# Side chains at the interface of a minibinder and an RNase H domain

The starting design is a 77-residue minibinder that rests two helices against an RNase H type-1 domain-containing protein from Juglandaceae.

Target sequence: MMAEKNLDQCTNQASFPVVSWQAPPVDWFKINWDGAVDKAKGLIGIGVVIRDSFGQVIVAMRQGKKLYPDPLLAKSYGALQAVKVAWEIGLHQIILEGDSLQVTKALVEDREALSSSSMFWSEARFYLKLFAKWEVSHIRRNDNHIAHLLAKDALTIFDLIITMEDPLTCIAAFL

Starting design: QEEEEEKDEEELERFEKKFGFYQKLLEKFRKEMEESERNGNEEEEEEVASYFFLFFEMFFDFIELFLRFLERRRRRR

Backbone model:
């Protein structure tokens, strides 16, 4: 369990021990998300993974988008996309989980601000309140690695790709 | 039932409050566009225009949510 391997790329790299991601309770779904940027190309990449109480991936989403490549904007936009896909597939009880303290705090705070980042998390907050039950959780990057890999991989595409019930090769080692 | 009607009214209030927020956002981006045009910076104009586009994308998605809410409420009579 002492071996460590590079997990930043969506390749068949060998895994290292991963500690602390926890499956949600029965009838809940856990949504991990991240955003990545490519400043040279002016792109952001969004990664989302939704898992059930058995830890089974039911959705993996990758989205590349031409947007100002700021990490806060990418993570804020990613939060909005994560809750939107969860809502559209009909989930009722969710835990939204990401590695940005600023965004996760903003999602639960009832404050209104008028900035580019705040418009995304304000909209995400509105979607959250549509669910029967919802929670927001902050975790470390190492515990959010699947979403991070999906976000990085998304930088190579120009559209939205949603995969259901068939996990991508790059994240299979963590399932 | 009366409990379902109270939940509908609460959700309606949230939609109305969010409409107000969209009005504030639109005014903010309108002012930013006017400032960028006054400055003559084409890069700033493109950046602000891209945020206008995202604003309308979000707004139309929100309108769809609202219309779905109204249809569900109508059917529950």
């Amino acid at each position: 369990m002492m071996a460590e391997k590079n997990l930043d790329q969506c390749t068949n790299q060998a895994s290292f021990p991963v500690v602390s991601w926890q499956a949600p309770p029965v009838d809940w779904f856990k949504i991990n998300w991240d955003g990545a940027v490519d400043k040279a190309k002016g792109l952001i990449g969004i990664g989302v993974v939704i898992r059930d109480s058995f830890g089974q991936v039911i959705v993996a989403m990758r989205q590349g988008k031409k947007l100002y490549p700021d990490p806060l904007l990418a993570k804020s936009y990613g939060a909005l996309q994560a809750v939107k896909v969860a809502w559209e597939i009909g989930l009722h009880q969710i835990i939204l989980e990401g590695d940005s303290l600023q965004v996760t705090k903003a999602l639960v705070e009832d404050r209104e601000a008028l900035s580019s980042s705040s418009m995304f998390w304000s909209e995400a907050r509105f979607y959250l309140k549509l669910f029967a039950k919802w929670e927001v959780s902050h975790i470390r990057r190492n515990d959010n690695h699947i979403a991070h890999l999906l976000a990085k991989d998304a930088l190579t595409i120009f559209d939205l790709i949603i995969t259901m019930e068939d996990p991508l090769t790059c994240i299979a080692a963590f399932l | 039932q009366e409990e379902e009607e109270e939940k509908d009214e609460e959700e309606l209030e949230r939609f109305e409050k969010k409409f107000g927020f969209y009005q504030k956002l639109l005014e903010k981006f309108r002012k930013e566009m006017e400032e960028s045009e006054r400055n003559g910076n084409e890069e700033e104009e493109e950046e602000v225009a891209s945020y206008f586009f995202l604003f309308f994308e979000m707004f139309f998605d929100f309108i769809e949510l609202f219309l779905r809410f109204l249809e569900r409420r109508r059917r529950r009579r």

The binder's first helix runs across target L114, M119, S122, E123 and F126. Its second helix covers a largely hydrophobic surface that includes target L67, L80, F120, Y127 and L130, and forms salt bridges with target K84 and E88.

All structures and outcomes here are model predictions, untested by experiment. Each round alters the parent, meaning the best design so far. Residues belong to the binder unless marked as the target's.

## Round 1: K18A

K18A seems to diminish predicted affinity greatly. In the first helix, K18 forms a salt bridge with target E123, hydrogen bonds to the side chain and backbone of target S122, and lies against target F126. Alanine keeps only the last of these contacts, so the lost polar network is the likely cause. The parent keeps its lysine.

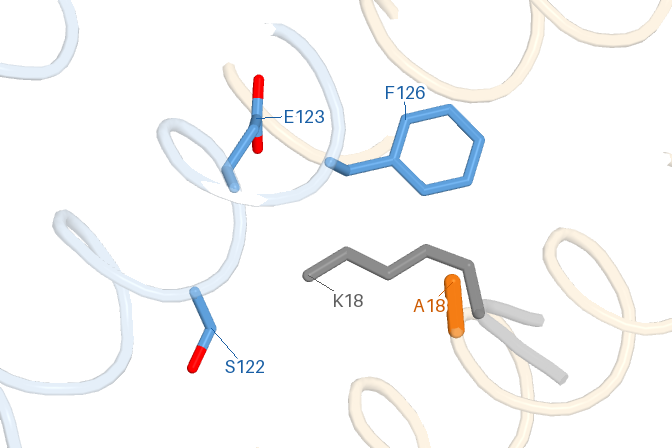
K18A beside target S122, E123 and F126, with the old side chain gray, the new one orange and target residues blue. Throughout, dashed lines are the polar contacts of just the one model drawn; the text follows the consensus of the predictions, so the two can differ.

## Round 2: F21Y/L65A

Versus the parent, F21Y/L65A is predicted to bind about equally well. In the first helix, Y21 retains the phenylalanine's contacts and adds a hydrogen bond to the backbone of target A113. In the second, A65 loses the leucine's hold on target Y127 and L130. A gain may be offsetting a loss, though this pair alone cannot show it. Neither substitution is kept.

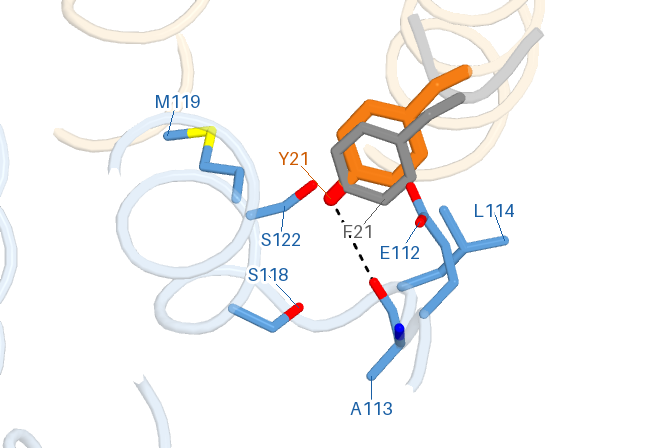
F21Y with target E112, A113, L114, S118, M119 and S122.

## Round 3: L25I

Relative to the parent, L25I probably binds worse, according to the model. L25 spans target L114 and M119, whereas isoleucine reaches only M119, and nearby K24 also loses touch with target L114. The two side chains are equal in size, which suggests that branching near the backbone gives the wrong shape here. Leucine stays.

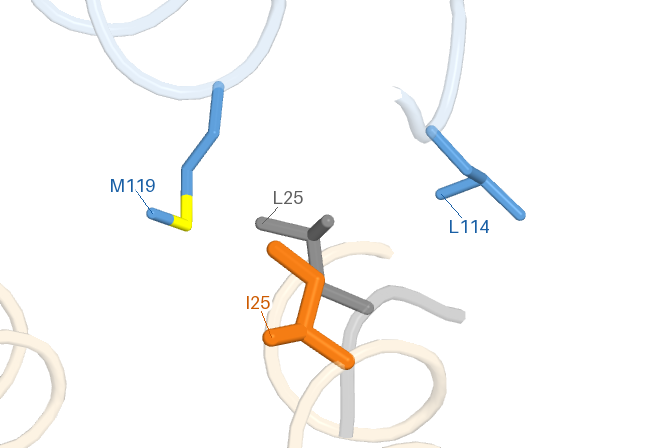
L25I with target L114 and M119.

## Round 4: F15L

Following F15L, computed binding to the target is reduced. Both side chains touch target F126 from the first helix, but leucine may cover that ring less well than another aromatic does. Across the interface, L65 also loses contact with target L130. The parent is unchanged.

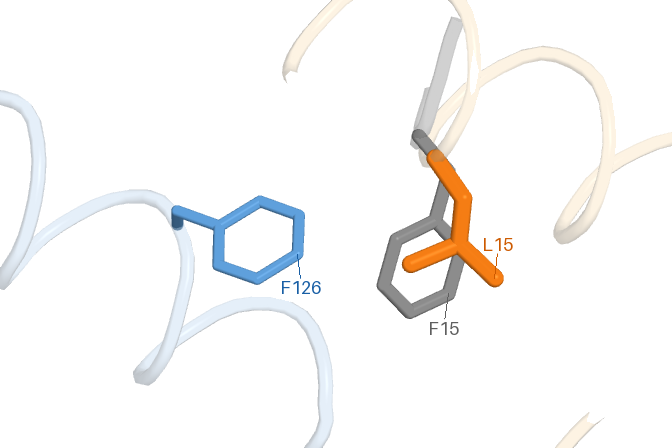
F15L beside target F126.

## Round 5: L65A

Predicted engagement of the target by the L65A variant wanes sharply. Alanine is too short to maintain contact with target Y127 and L130, presumably leaving this hydrophobic patch poorly covered. L65 is retained. Since the same substitution is tolerated alongside F21Y in round 2, the tyrosine appears to compensate there.

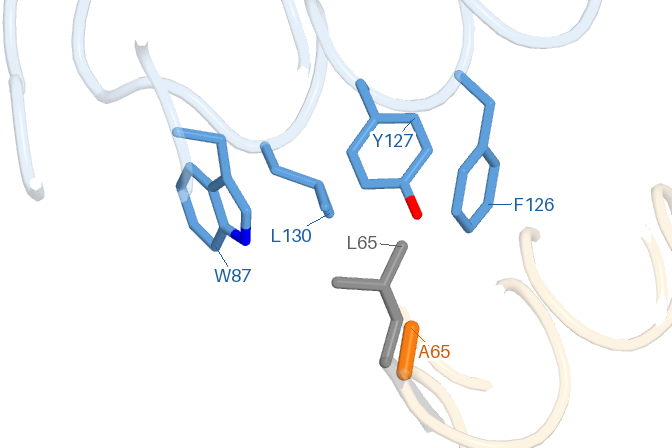
L65A with target W87, F126, Y127 and L130.

## Round 6: K18E/Y51D

With K18E/Y51D, the modelled affinity of the binder falls steeply. The variant cannot be placed reliably on the target, so its contacts are unknown. Glutamate at 18 would put a negative charge beside target E123, while aspartate at 51 replaces a second-helix ring that touches target S116. Either could contribute, and both are discarded.

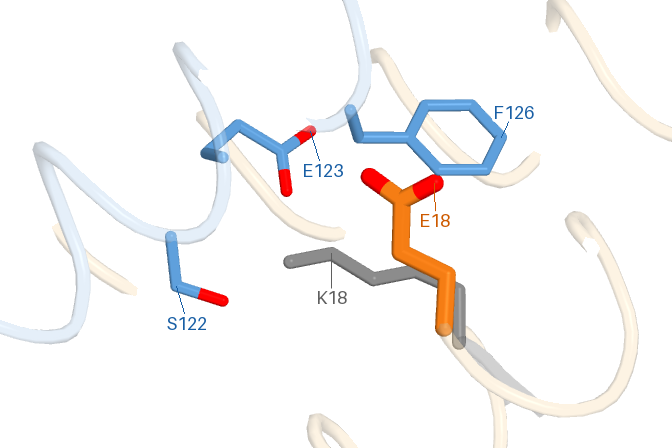
K18E laid onto the parent's pose, with target S122, E123 and F126.

## Round 7: D61R

D61R seems to diminish affinity in the prediction. D61, in the second helix, pairs with target K84, while arginine pairs with target E88 instead. The new salt bridge may be worth less because R68 already engages that glutamate and target K84 loses its partner. Aspartate remains.

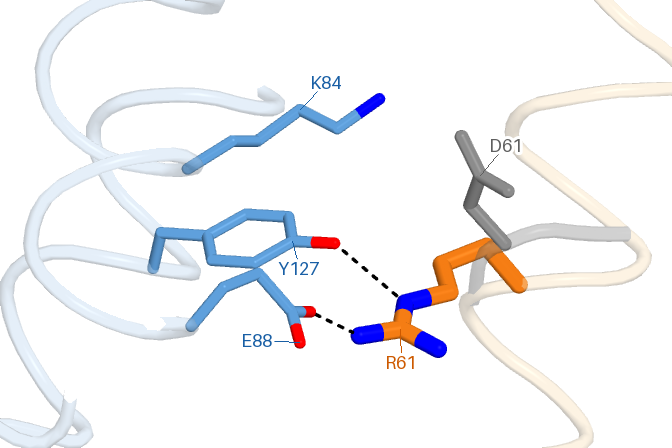
D61R with target K84, E88 and Y127.

## Round 8: Y22L/K24R

Versus the parent, Y22L/K24R is expected to bind worse. Leucine at 22 cannot replace the tyrosine's hydrogen bond to target E123 and makes no lasting contact. Arginine at 24 stays against target L114 and gains a salt bridge with target E112. The loss at 22 may outweigh that gain, but the effects are not separated. The pair is dropped.

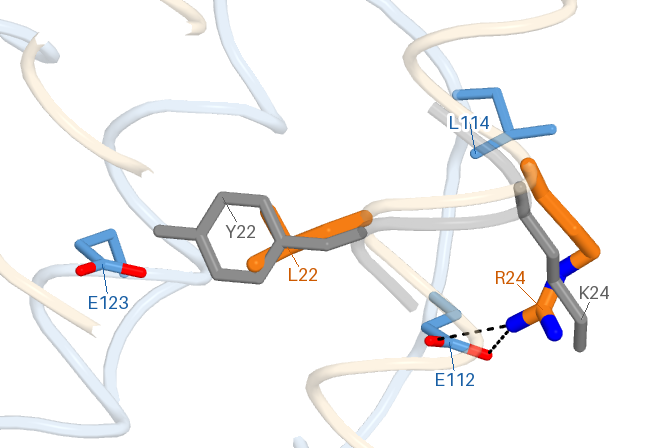
K24R and Y22L with target E112, L114 and E123.

## Round 9: R14Y/L65F

Relative to the parent, R14Y/L65F probably binds far worse, and the model finds no dependable placement for it. In the parent, R14 only grazes target F126, K129 and L130, close to where L65 sits. Two added rings might crowd this region, although there are no contacts to confirm it. Neither is adopted.

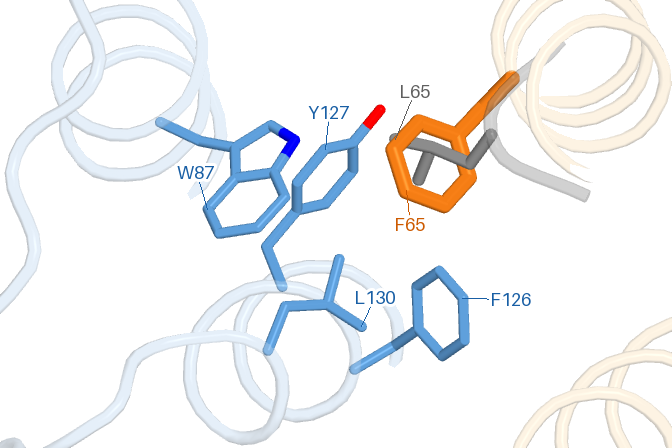
L65F with target W87, F126, Y127 and L130.

## Round 10: Y22R/L25N

Following Y22R/L25N, predicted binding is greatly reduced. Again the position of the binder is uncertain. The pair removes the tyrosine that hydrogen bonds to target E123 and puts a short polar amide where leucine meets target L114 and M119. That amide looks ill suited to a nonpolar patch, but the arginine may share the blame. The parent stands.

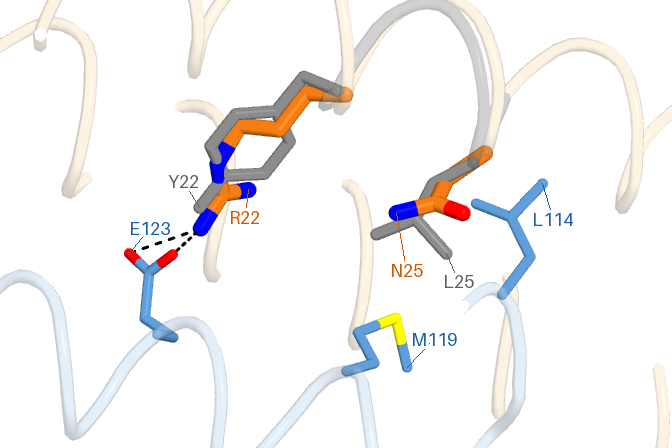
L25N and Y22R with target L114, M119 and E123.

## Round 11: Y51V/E57F

Computed engagement of the target by the Y51V/E57F variant wanes. Valine still touches target S116, as the tyrosine does. E57, also in the second helix, only brushes target K65, and phenylalanine finds no stable partner. These small differences in contact do not explain the decline. Both substitutions are set aside.

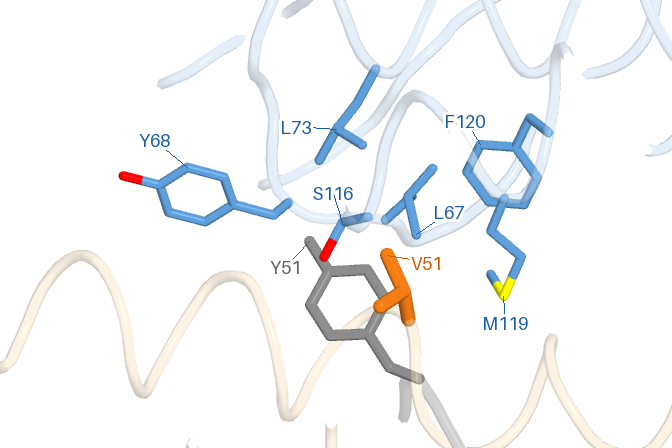
Y51V with target L67, Y68, L73, S116, M119 and F120.

## Round 12: L25M/E47R

With L25M/E47R, the predicted affinity of the binder rises. Methionine preserves contact with target L114 and M119, and its flexible chain may fit them more closely. In the second helix, R47 lies against target Y68, which the glutamate scarcely reaches. Elsewhere, R14 settles against target F126 and hydrogen bonds to its backbone, and F21 shifts from target S122 to M119. Neither substitution can be credited alone, and the pair becomes the new parent.

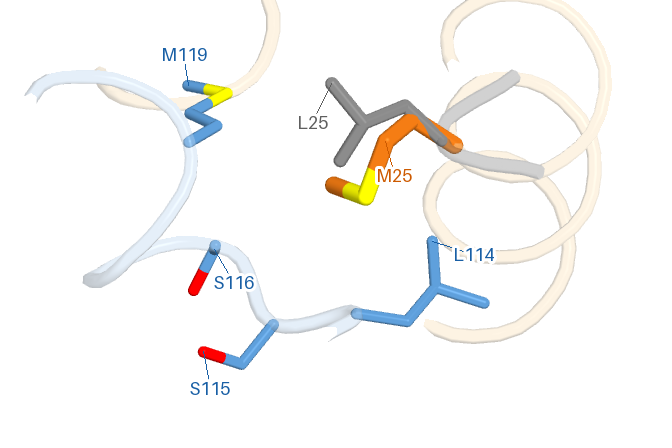
L25M with target L114, S115, S116 and M119.

## Round 13: R14F/K24M

R14F/K24M seems to diminish modelled affinity greatly. Phenylalanine at 14 still touches target F126 but loses the arginine's backbone hydrogen bond and its contact with target K129. M24 meets target L114 much as lysine does, while K18 loses its bond to the target S122 side chain. Lost hydrogen bonding is a plausible cause, though either substitution could be responsible. Both are rejected.

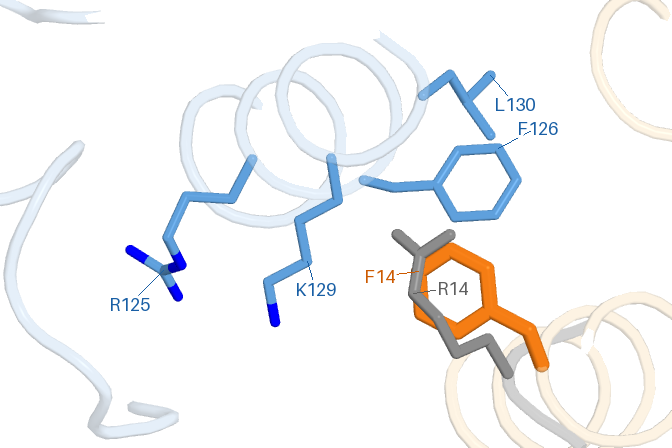
R14F with target R125, F126, K129 and L130.

## Round 14: E11D

Versus the parent, E11D is computed to bind about equally well. E11 lies at the edge of the interface, just reaching target L130. Aspartate touches that residue more steadily and K7 gains a hydrogen bond to the target K129 backbone, but E57 loses contact with target Y77. This position appears to tolerate either acid, and the parent keeps glutamate.

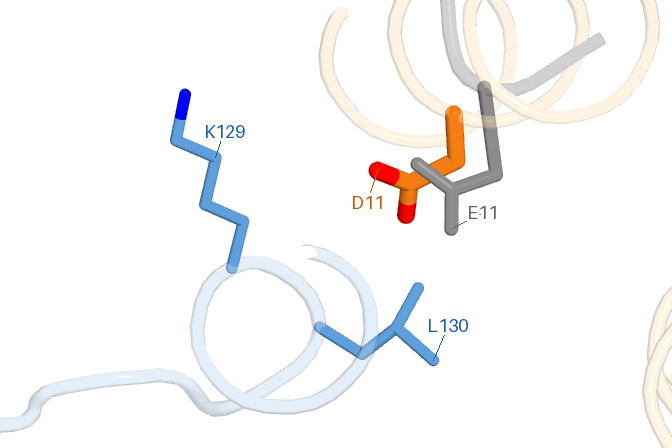
E11D with target K129 and L130.

## Round 15: F29Y/L65K

Relative to the parent, F29Y/L65K probably binds far worse, by the model's estimate. Y29, in the first helix, stays against target M119 and hydrogen bonds to target S116. Lysine at 65 forms a salt bridge with target E123 but abandons target W87, F126, Y127 and L130, all touched by leucine in this parent. R14 loses its contacts too. Uncovering the hydrophobic patch is a likely cause, as in round 5, though F29Y is not tested alone. Neither is carried forward.

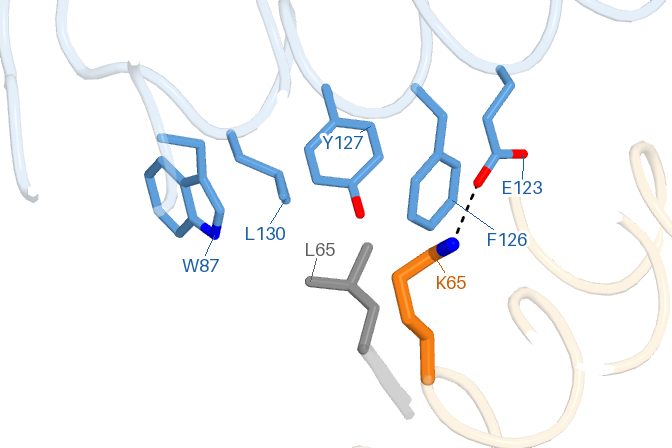
L65K with target W87, E123, F126, Y127 and L130.

## Round 16: F21Y

Following F21Y, predicted binding to the target is enhanced. The ring stays against target L114 and M119 and also reaches target S122. The added hydroxyl allows a hydrogen bond to the backbone of target A113, as in round 2. Gaining a polar anchor without giving up nonpolar contact probably explains the improvement, and the substitution is kept.

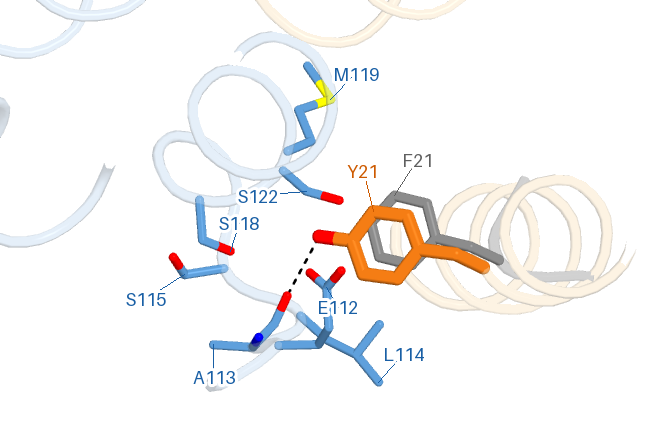
F21Y with target E112, A113, L114, S115, S118, M119 and S122.

## The resulting design

The best design carries F21Y/L25M/E47R. It has a confidently modelled interface and is predicted to bind far better than the starting design.

Final sequence: QEEEEEKDEEELERFEKKFGYYQKMLEKFRKEMEESERNGNEEEEERVASYFFLFFEMFFDFIELFLRFLERRRRRR

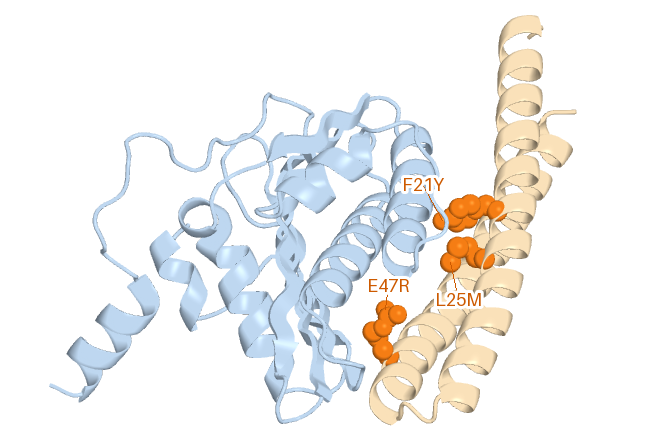
The whole complex, with the target pale blue, the binder pale orange and side chains that differ from the start as orange spheres.

## What this target wants from a binder

The predictions favor hydrophobic cover on two patches. Around target L114 and M119, they favor tyrosine at 21, which also bonds to the neighboring target backbone, and methionine or leucine at 25 over isoleucine. Around target F126, Y127 and L130, they favor phenylalanine at 15 and leucine at 65. Between these patches, L54 and M58 rest against target F120, although neither is varied.

Among polar contacts, the single substitutions support lysine at 18 for target S122 and E123, and aspartate at 61 for target K84. Evidence for R14, Y22, R47 and Y51 is less direct because each changes only as part of a pair. In the best design, they meet target F126, E123, Y68 and D70, respectively.

The predictions disfavor shortening K18 or L65 to alanine and reversing the charge at 61. Paired substitutions also caution against polar side chains at 25 or 65 and aromatic rings at 14. Above all, they favor adding interactions while preserving existing ones, since a new salt bridge does not make up for the accompanying losses in rounds 7, 8 or 15.